# Modelling a minibinder against a Muribaculaceae SIS domain protein

## The starting design and its site

The starting design was an 81-residue helical minibinder set against an SIS domain-containing protein from Muribaculaceae. The target sequence used may be just one domain of that protein.

Target: MQQSMRKILESESRAIANIPVSDAYDRAVELIVEHVYRRGGKLVTSGMGKAGQIAMNIATTFSSTGIPAVNLHPSEAQHGDLGVLQPNDVMLLISNSGKTCEIIDLVHLTHNLYPQVPLIVITGNPDSELSAMADVTLATGASPEVCPLGLTPTTSTTMMTVIGDVLVVNVMRITGFTREDYALRHHGGYLGRKSRGSEN

Starting binder: DAELERYLNVLEDRLRRMFAGDPTMTPEEFDEVLRRLSDLFRAYVAANPDLTIGQAFKRFAAEYLDQYKGLPYARYARAIQ

In silico complex, binder last:
Amino acid sequence: MQQSMRKILESESRAIANIPVSDAYDRAVELIVEHVYRRGGKLVTSGMGKAGQIAMNIATTFSSTGIPAVNLHPSEAQHGDLGVLQPNDVMLLISNSGKTCEIIDLVHLTHNLYPQVPLIVITGNPDSELSAMADVTLATGASPEVCPLGLTPTTSTTMMTVIGDVLVVNVMRITGFTREDYALRHHGGYLGRKSRGSEN
Amino acid sequence: DAELERYLNVLEDRLRRMFAGDPTMTPEEFDEVLRRLSDLFRAYVAANPDLTIGQAFKRFAAEYLDQYKGLPYARYARAIQ
């Protein structure tokens, strides 16, 4: 058990360290700051399956740090939830293959409604159809899954989470999001008390 | 080829976004530009057999779309002739 645990930890750590660093992050952060922070839009995140769970996590992290964000399930968009979109919104889409048909359909629906809504895509396949539609592509890199079958999203979803953290932290830095701003959004529990300094 | 057709659909999406709301472009002109660029992309794929279709599209888009972002249709049409 312990040797298997070490191997998995080493593999995932290497995958994180090998996430490509690029100026695409500067462009993604600029889109979020301009459209959401300055113009009053929202960040709308989406993905299918485990990528969808990471998209929800990113939306929650952004909302808790001053960037209005909601997750939009691609199937529900076809049943009226597309109506959440506004002209100043930014879409953040996650698809490891870059070929998830529900996400490609969501892009077409979005652009039919508001062709000016920018797309930020997190993917393991930067030469994919979804990447070709995107304004900004944030590549995870080519690290394999630690799943013995190579099928279950494990390492890929870890990398997607880290990419989300990079975006959130850098948007916080640019907007100057303070401890006091945080306290206004967190009332109960440990984080609420810690941000107000009452843990002392 | 199903993959090629998917990228031709991406090309159509990119062109529709690029000229959305442009009063100088008629639907007939859009169809003509799309047909021209689709034929050019097919030729580009054939001329670059070492590239995947996705890699070919990325280079093609840089040459025929990305550098012209923001141009009105009339100026774009002249630039790609």
């Amino acid at each position: 058990m312990q040797q298997s645990m070490r191997k998995i930890l080493e593999s995932e750590s290497r995958a994180i360290a090998n996430i490509p660093v690029s100026d695409a992050y500067d462009r993604a952060v600029e889109l979020i700051v301009e459209h959401v922070y300055r113009r009053g839009g929202k960040l709308v995140t989406s993905g299918m399956g485990k990528a969808g769970q990471i998209a929800m996590n990113i939306a929650t992290t952004f909302s808790s740090t001053g960037i209005p964000a909601v997750n939009l399930h691609p199937s529900e968009a076809q049943h009226g939830d597309l109506g959440v979109l506004q002209p100043n919104d930014v879409m953040l889409l996650i698809s490891n293959s870059g070929k998830t048909c529900e996400i490609i359909d969501l892009v077409h629906l979005t652009h039919n409604l508001y062709p000016q809504v920018p797309l930020i895509v997190i993917t393991g396949n930067p030469d994919s159809e979804l990447s070709a539609m995107a304004d900004v592509t944030l590549a995870t890199g080519a690290s394999p899954e630690v799943c013995p079958l190579g099928l279950t999203p494990t390492t890929s979803t870890t990398m997607m989470t880290v990419i989300g953290d990079v975006l959130v932290v850098n948007v916080m830095r640019i907007t100057g999001f303070t401890r006091e701003d945080y306290a206004l959004r967190h009332h109960g529990g440990y984080l609420g008390r810690k941000s107000r300094g009452s843990e002392n | 080829d199903a993959e090629l057709e998917r990228y031709l659909n991406v090309l159509e999406d990119r062109l529709r976004r690029m000229f959305a709301g442009d009063p100088t472009m008629t639907p007939e002109e859009f169809d003509e530009v799309l047909r021209r660029l689709s034929d050019l992309f097919r030729a580009y794929v054939a001329a670059n057999p070492d590239l995947t279709i996705g890699q070919a599209f990325k280079r093609f888009a840089a040459e025929y779309l990305d550098q012209y972002k923001g141009l009105p249709y009339a100026r774009y049409a002249r630039a790609i002739q």

All structures and changes in binding described here were computed, and none was measured.

The binder sat mainly on its first helix. There R6 formed a salt bridge with target E129, while Y7 lay against target S128, E129 and A132 and hydrogen-bonded to the backbone of D127 and E129. Binder V10 rested on target A132 and M133, and R14 reached the A132 backbone. Binder R17 engaged target H111, the backbone of P115 and V117, and the carboxylate of D135. Just past the helix, A20 touched target P115.

From helix 3, binder Q55 and K58 met target D127, and F57 leaned on A132. Binder K69, in a loop, paired with target D135. Each mutant was made from the best design so far and compared with it.

## The middle of helix 1

The takeaway for D13->Y was that predicted binding improved greatly. The aspartate, on binder helix 1, had only grazed target H108, H111 and M133. The tyrosine settled against all of these and V107, and hydrogen-bonded to H111 and the M133 backbone. A short, charged side chain seemed a poor match for this patch of histidine rings and nonpolar groups, whereas tyrosine offered a broad face for packing and a polar tip. The mutant became the best design so far.

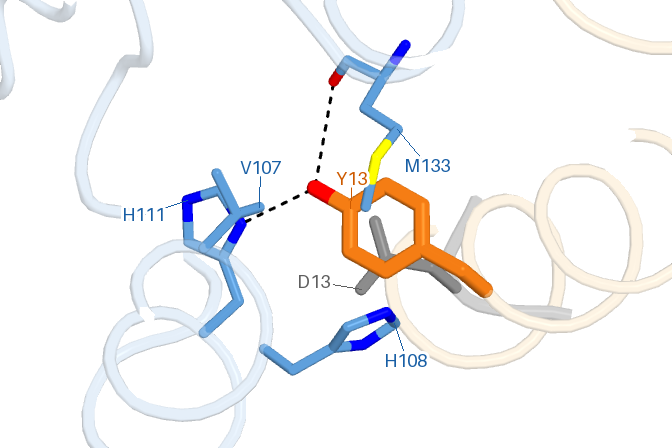
Close-up of D13->Y, with the old side chain in gray, the new one in orange, and target V107, H108, H111 and M133 in blue. The close-ups each come from a single predicted structure, whose polar contacts are dashed; only those that persist from model to model count as bonds in the text.

## The edge near target E129 and the binder's periphery

Where Y7->F + R59->E was made, predicted affinity fell sharply. Binder Y7 had been lying against target S128 and E129 and hydrogen-bonding to the D127 and E129 backbone, while R59, on helix 3, had no lasting contact with the target. Phenylalanine kept the ring without its hydroxyl, and glutamate reversed a charge. The mutant could not be placed reliably on the target, so there were no new contacts to read and neither change could be singled out. It was set aside.

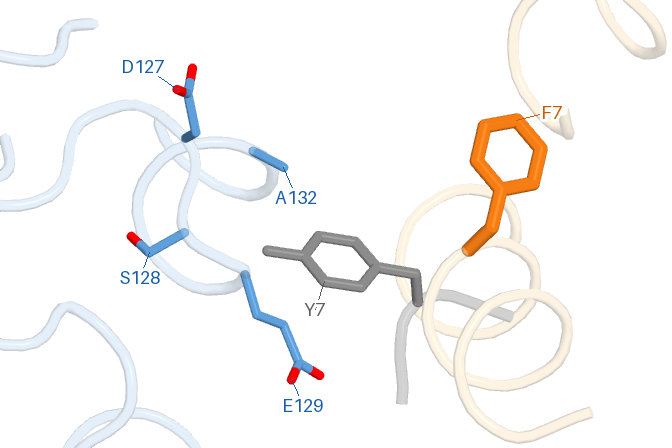
Close-up of Y7->F with target D127, S128, E129 and A132.

With Y64->R + P72->T, the models suggested that the binder might well hold the target much as before. Binder position 64 lay on helix 3 and position 72 in a loop, and neither engaged the target consistently with the old or the new side chain. That probably explained the tolerance. The pair was not kept.

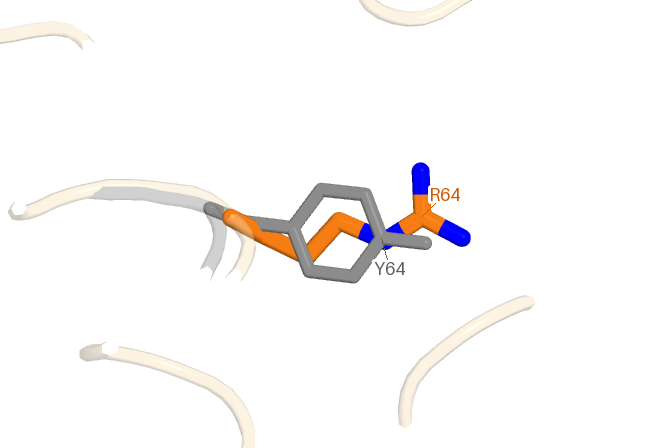
Close-up of Y64->R, with no target residue near enough to be drawn.

The comment on N9->D was that it seemed not to matter for predicted binding. Although it belonged to the binder's main contact helix, this position stayed clear of the target as either asparagine or aspartate, so the added charge had no evident partner. N9 stayed.

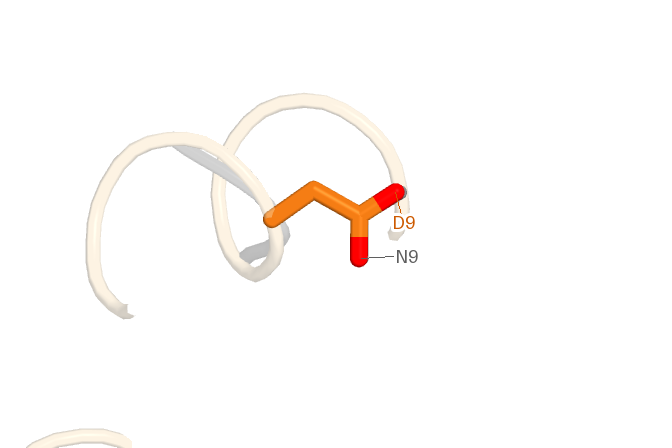
Close-up of N9->D, without any target residue in drawing range.

For Y7->F + K58->I, the upshot was that computed binding deteriorated badly. Binder K58 had formed a salt bridge with target D127, which isoleucine could not make, and the Y7 hydroxyl was removed from the same neighborhood. Losing both polar links might have loosened this edge. That remained an inference, since the changes came together and the modelled complex was too uncertain to inspect. The mutant was dropped.

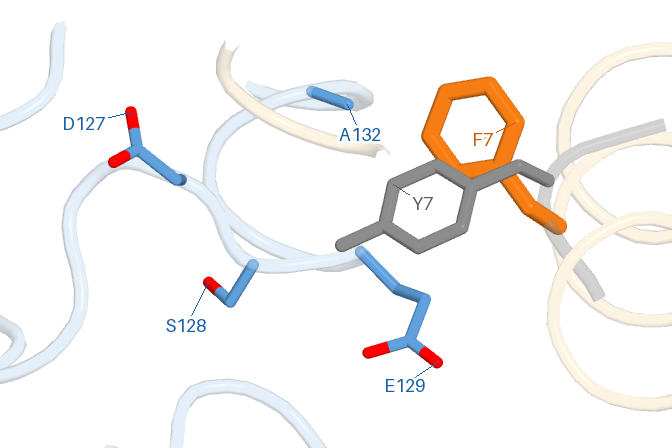
Close-up of Y7->F, with the mutant laid onto the earlier design's pose beside target D127, S128, E129 and A132.

Once Y7->F + P72->T was made, predicted affinity climbed clearly. Binder F7 gave up the tyrosine's backbone hydrogen bonds but stayed against target S128 and E129 and also met A132. Binder K58 gained a hydrogen bond to the backbone of target P126, while position 72 remained out of contact.

The hydroxyl therefore looked dispensable in this setting, and its loss alone could not account for the two earlier setbacks involving F7. Neither change was tested singly, so the gain belonged to the pair. Both were carried forward with Y13 as the best design so far.

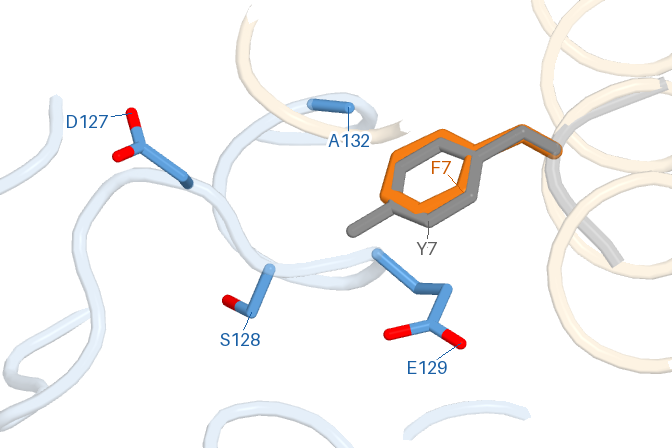
Close-up of Y7->F alongside target D127, S128, E129 and A132.

Carrying Y44->E + Q67->R, the binder was expected to bind about as well as before. These binder positions, on helices 2 and 3 respectively, held no persistent contact with the target before or after. The new charges apparently lay too far out to count, and neither was retained.

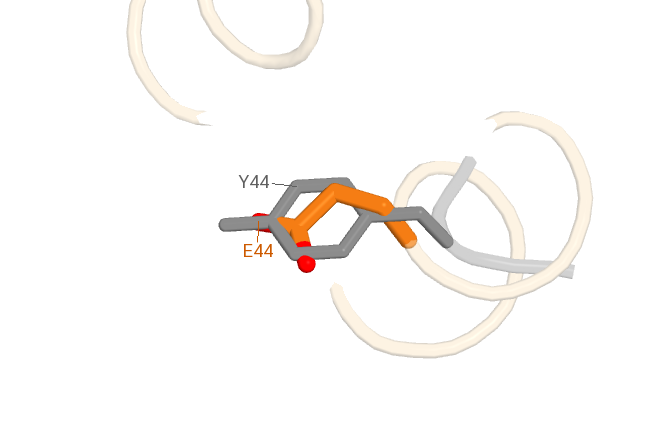
Close-up of Y44->E, with no target residue close enough to appear.

## The far end of helix 1 and positions on helices 2 and 3

The note on M18->R + Q67->R was that it seemed to hurt predicted binding severely. Neither binder M18, on helix 1, nor Q67 had been a regular contact, and the mutant had no dependable placement, so the contacts did not explain the loss. Q67->R had just been tolerated in another pair, which cast suspicion on position 18 without settling the matter. The mutant was discarded.

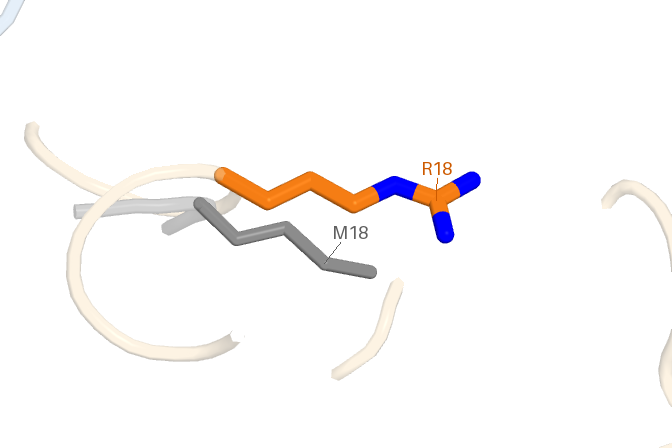
Close-up of M18->R, with no target residue near enough to be shown.

The lesson from R14->E + A20->V was that modelled binding weakened greatly. Binder R14 had donated a hydrogen bond to the backbone of target A132, something a charged glutamate could not do. In the following loop, A20 had rested on target P115, where a branched valine might have been crowded. Either could have contributed, but no trustworthy arrangement of the complex emerged to distinguish them. Both original residues stayed.

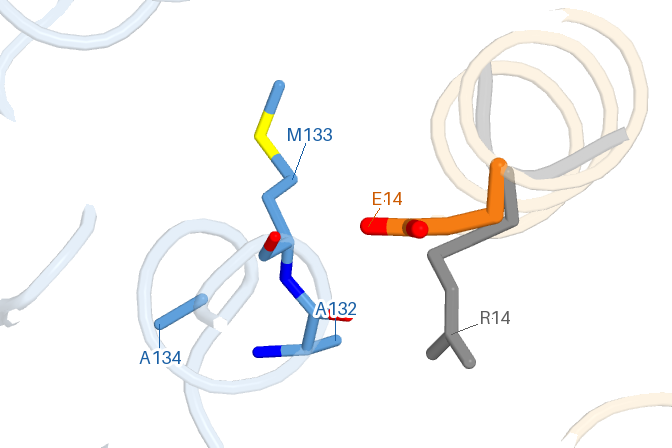
Close-up of R14->E, with the mutant superimposed on the earlier design's pose near target A132, M133 and A134.

Where M18->R was made alone, computed affinity dropped steeply. The methionine had no consistent target contact to lose, yet with arginine the binder could no longer be positioned with confidence. This change was thus sufficient for a loss like that seen with Q67->R alongside it. One possibility was that M18 supported the binder's own fold next to R17, a job poorly suited to a charged side chain, though the interface contacts could not show this. M18 was retained.

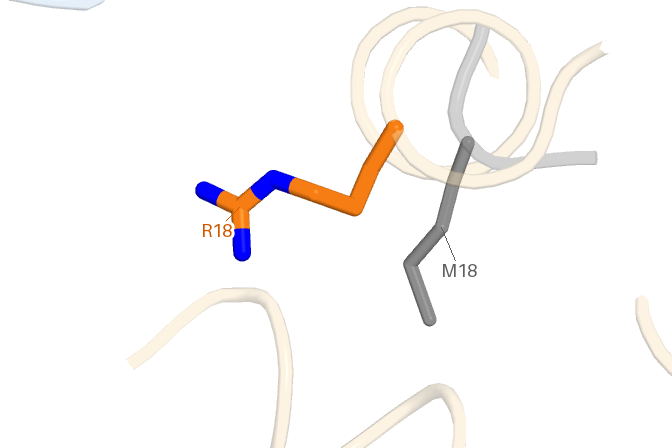
Close-up of M18->R, with no target residue within drawing distance.

With Q67->R alone, the prediction was that the binder might well bind just as before. Neither glutamine nor arginine at this helix 3 position settled against the target, which further supported position 18 as the source of the paired loss. The change was not adopted.

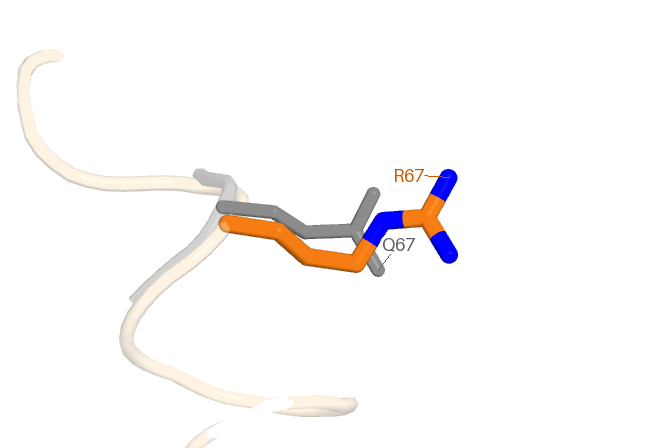
Close-up of Q67->R, with no target residue close enough to be drawn.

The remark on E32->Q was that it seemed to make no real difference to computed binding. It neutralized a charge on binder helix 2, at a position that had no stable target contact in either form. The best design so far stood.

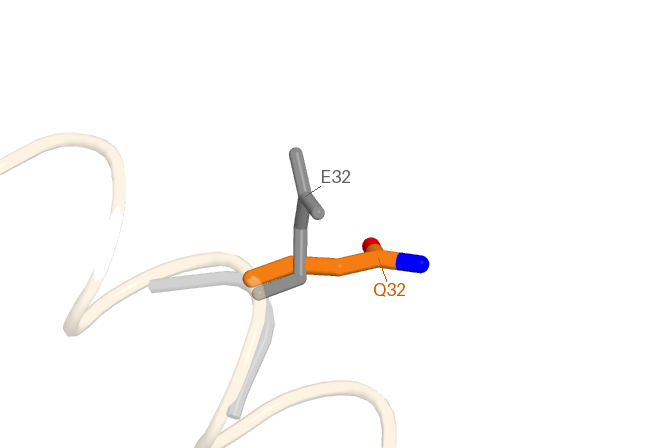
Close-up of E32->Q, without any target residue near enough to appear.

## Along the contact helix and out to helix 3

The takeaway for R6->K + Y13->I was that predicted binding worsened drastically. Binder R6 had lain against target E129 and formed a salt bridge with it, despite the like charge of target K99 nearby. Y13 had covered target V107, H108, H111 and M133 and hydrogen-bonded to H111.

Lysine kept the charge with less reach, while isoleucine offered neither a ring nor a hydroxyl. The earlier gain from tyrosine made its removal a plausible cause, but the changes were not separated and the mutant's position was unresolved. It was not kept.

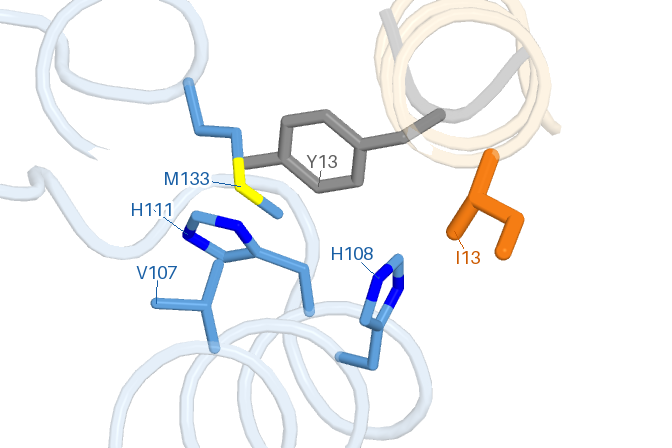
Close-up of Y13->I, with the mutant placed on the earlier design's pose against target V107, H108, H111 and M133.

When R59->E was made alone, predicted affinity was preserved. This binder position stayed disengaged from the target with either charge. Since F7 was already present, the result left the earlier loss with Y7->F + R59->E unexplained. The present mutant differed from that one only in having T72, so the background might have mattered, or the predictions might have been unsteady. R59 stayed.

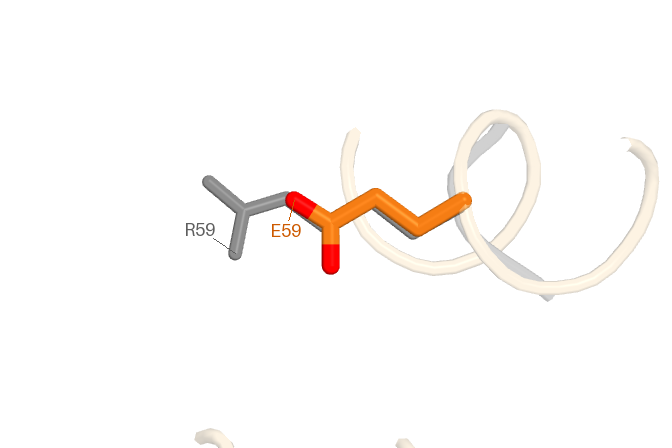
Close-up of R59->E, with no target residue in range to be drawn.

With F7->L + R17->Q, the models indicated that the binder might well bind far less avidly. Binder F7 had spread over target S128, E129 and A132. R17 had rested against target H111, hydrogen-bonded to the P115 and V117 backbone, and paired with D135. Leucine lacked the flat ring, and the shorter, neutral glutamine could form no salt bridge. Both ends of the helix might have lost their grip, but with no credible model of the complex and no single mutants, the loss could not be apportioned. The pair was set aside.

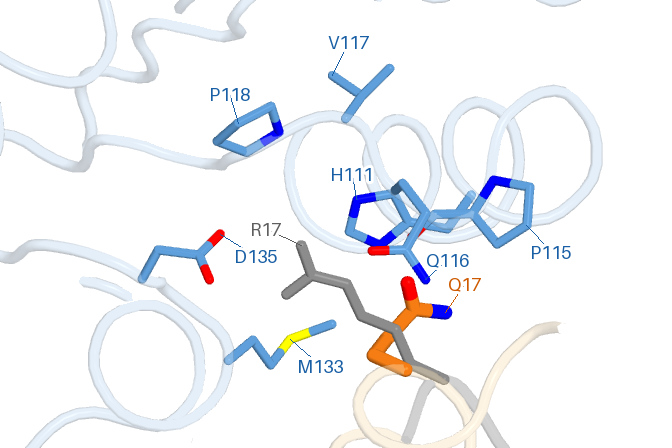
Close-up of R17->Q among target H111, P115, Q116, V117, P118, M133 and D135.

## The resulting design and what the target favored

The overall best design carried Y7->F + D13->Y + P72->T. It was predicted to bind far better than the starting design, and its interface was modelled with confidence. The initial salt bridge from binder K69 to target D135 and the hydrogen bond from Y13 to the M133 backbone no longer appeared.

Final binder: DAELERFLNVLEYRLRRMFAGDPTMTPEEFDEVLRRLSDLFRAYVAANPDLTIGQAFKRFAAEYLDQYKGLTYARYARAIQ

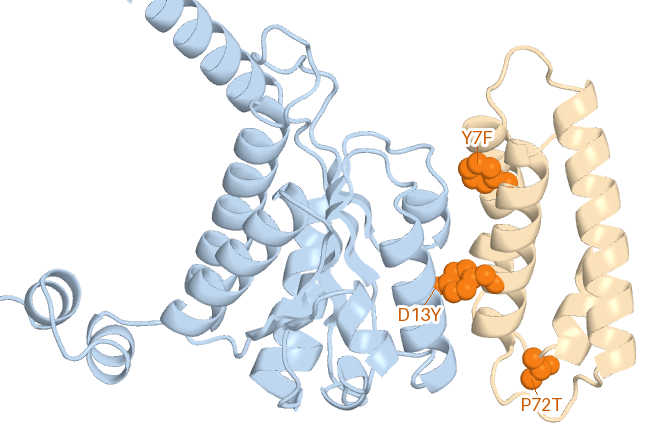
The whole final complex, with the target in pale blue, the binder in pale orange, and the side chains that differ from the start as orange spheres.

The predictions favored a binder whose first helix laid nonpolar and aromatic side chains across the target's helical patch. The clearest preference was for tyrosine over aspartate at binder position 13, facing target V107, H108, H111 and M133. Binder V10 and F57 covered target A132 beside an aromatic ring at position 7, where phenylalanine was favored only together with T72.

Around that center, the favored design used long, positively charged side chains to meet the target's acids and exposed backbone: R6 at E129, R14 at A132, R17 at D135 and the P115 loop, and K58 at D127 and P126. Binder Q55 lay against target D127, and a small A20 against P115. Support for R6, R14, R17, A20 and K58 came from contacts and paired changes, so their individual importance remained uncertain.

The predictions argued against arginine in place of binder M18, even though that position lay outside the contacts, and against paired changes that shortened, neutralized or reversed the basic contact residues. They offered little reason to alter binder positions 9, 32, 44, 59, 64 or 67.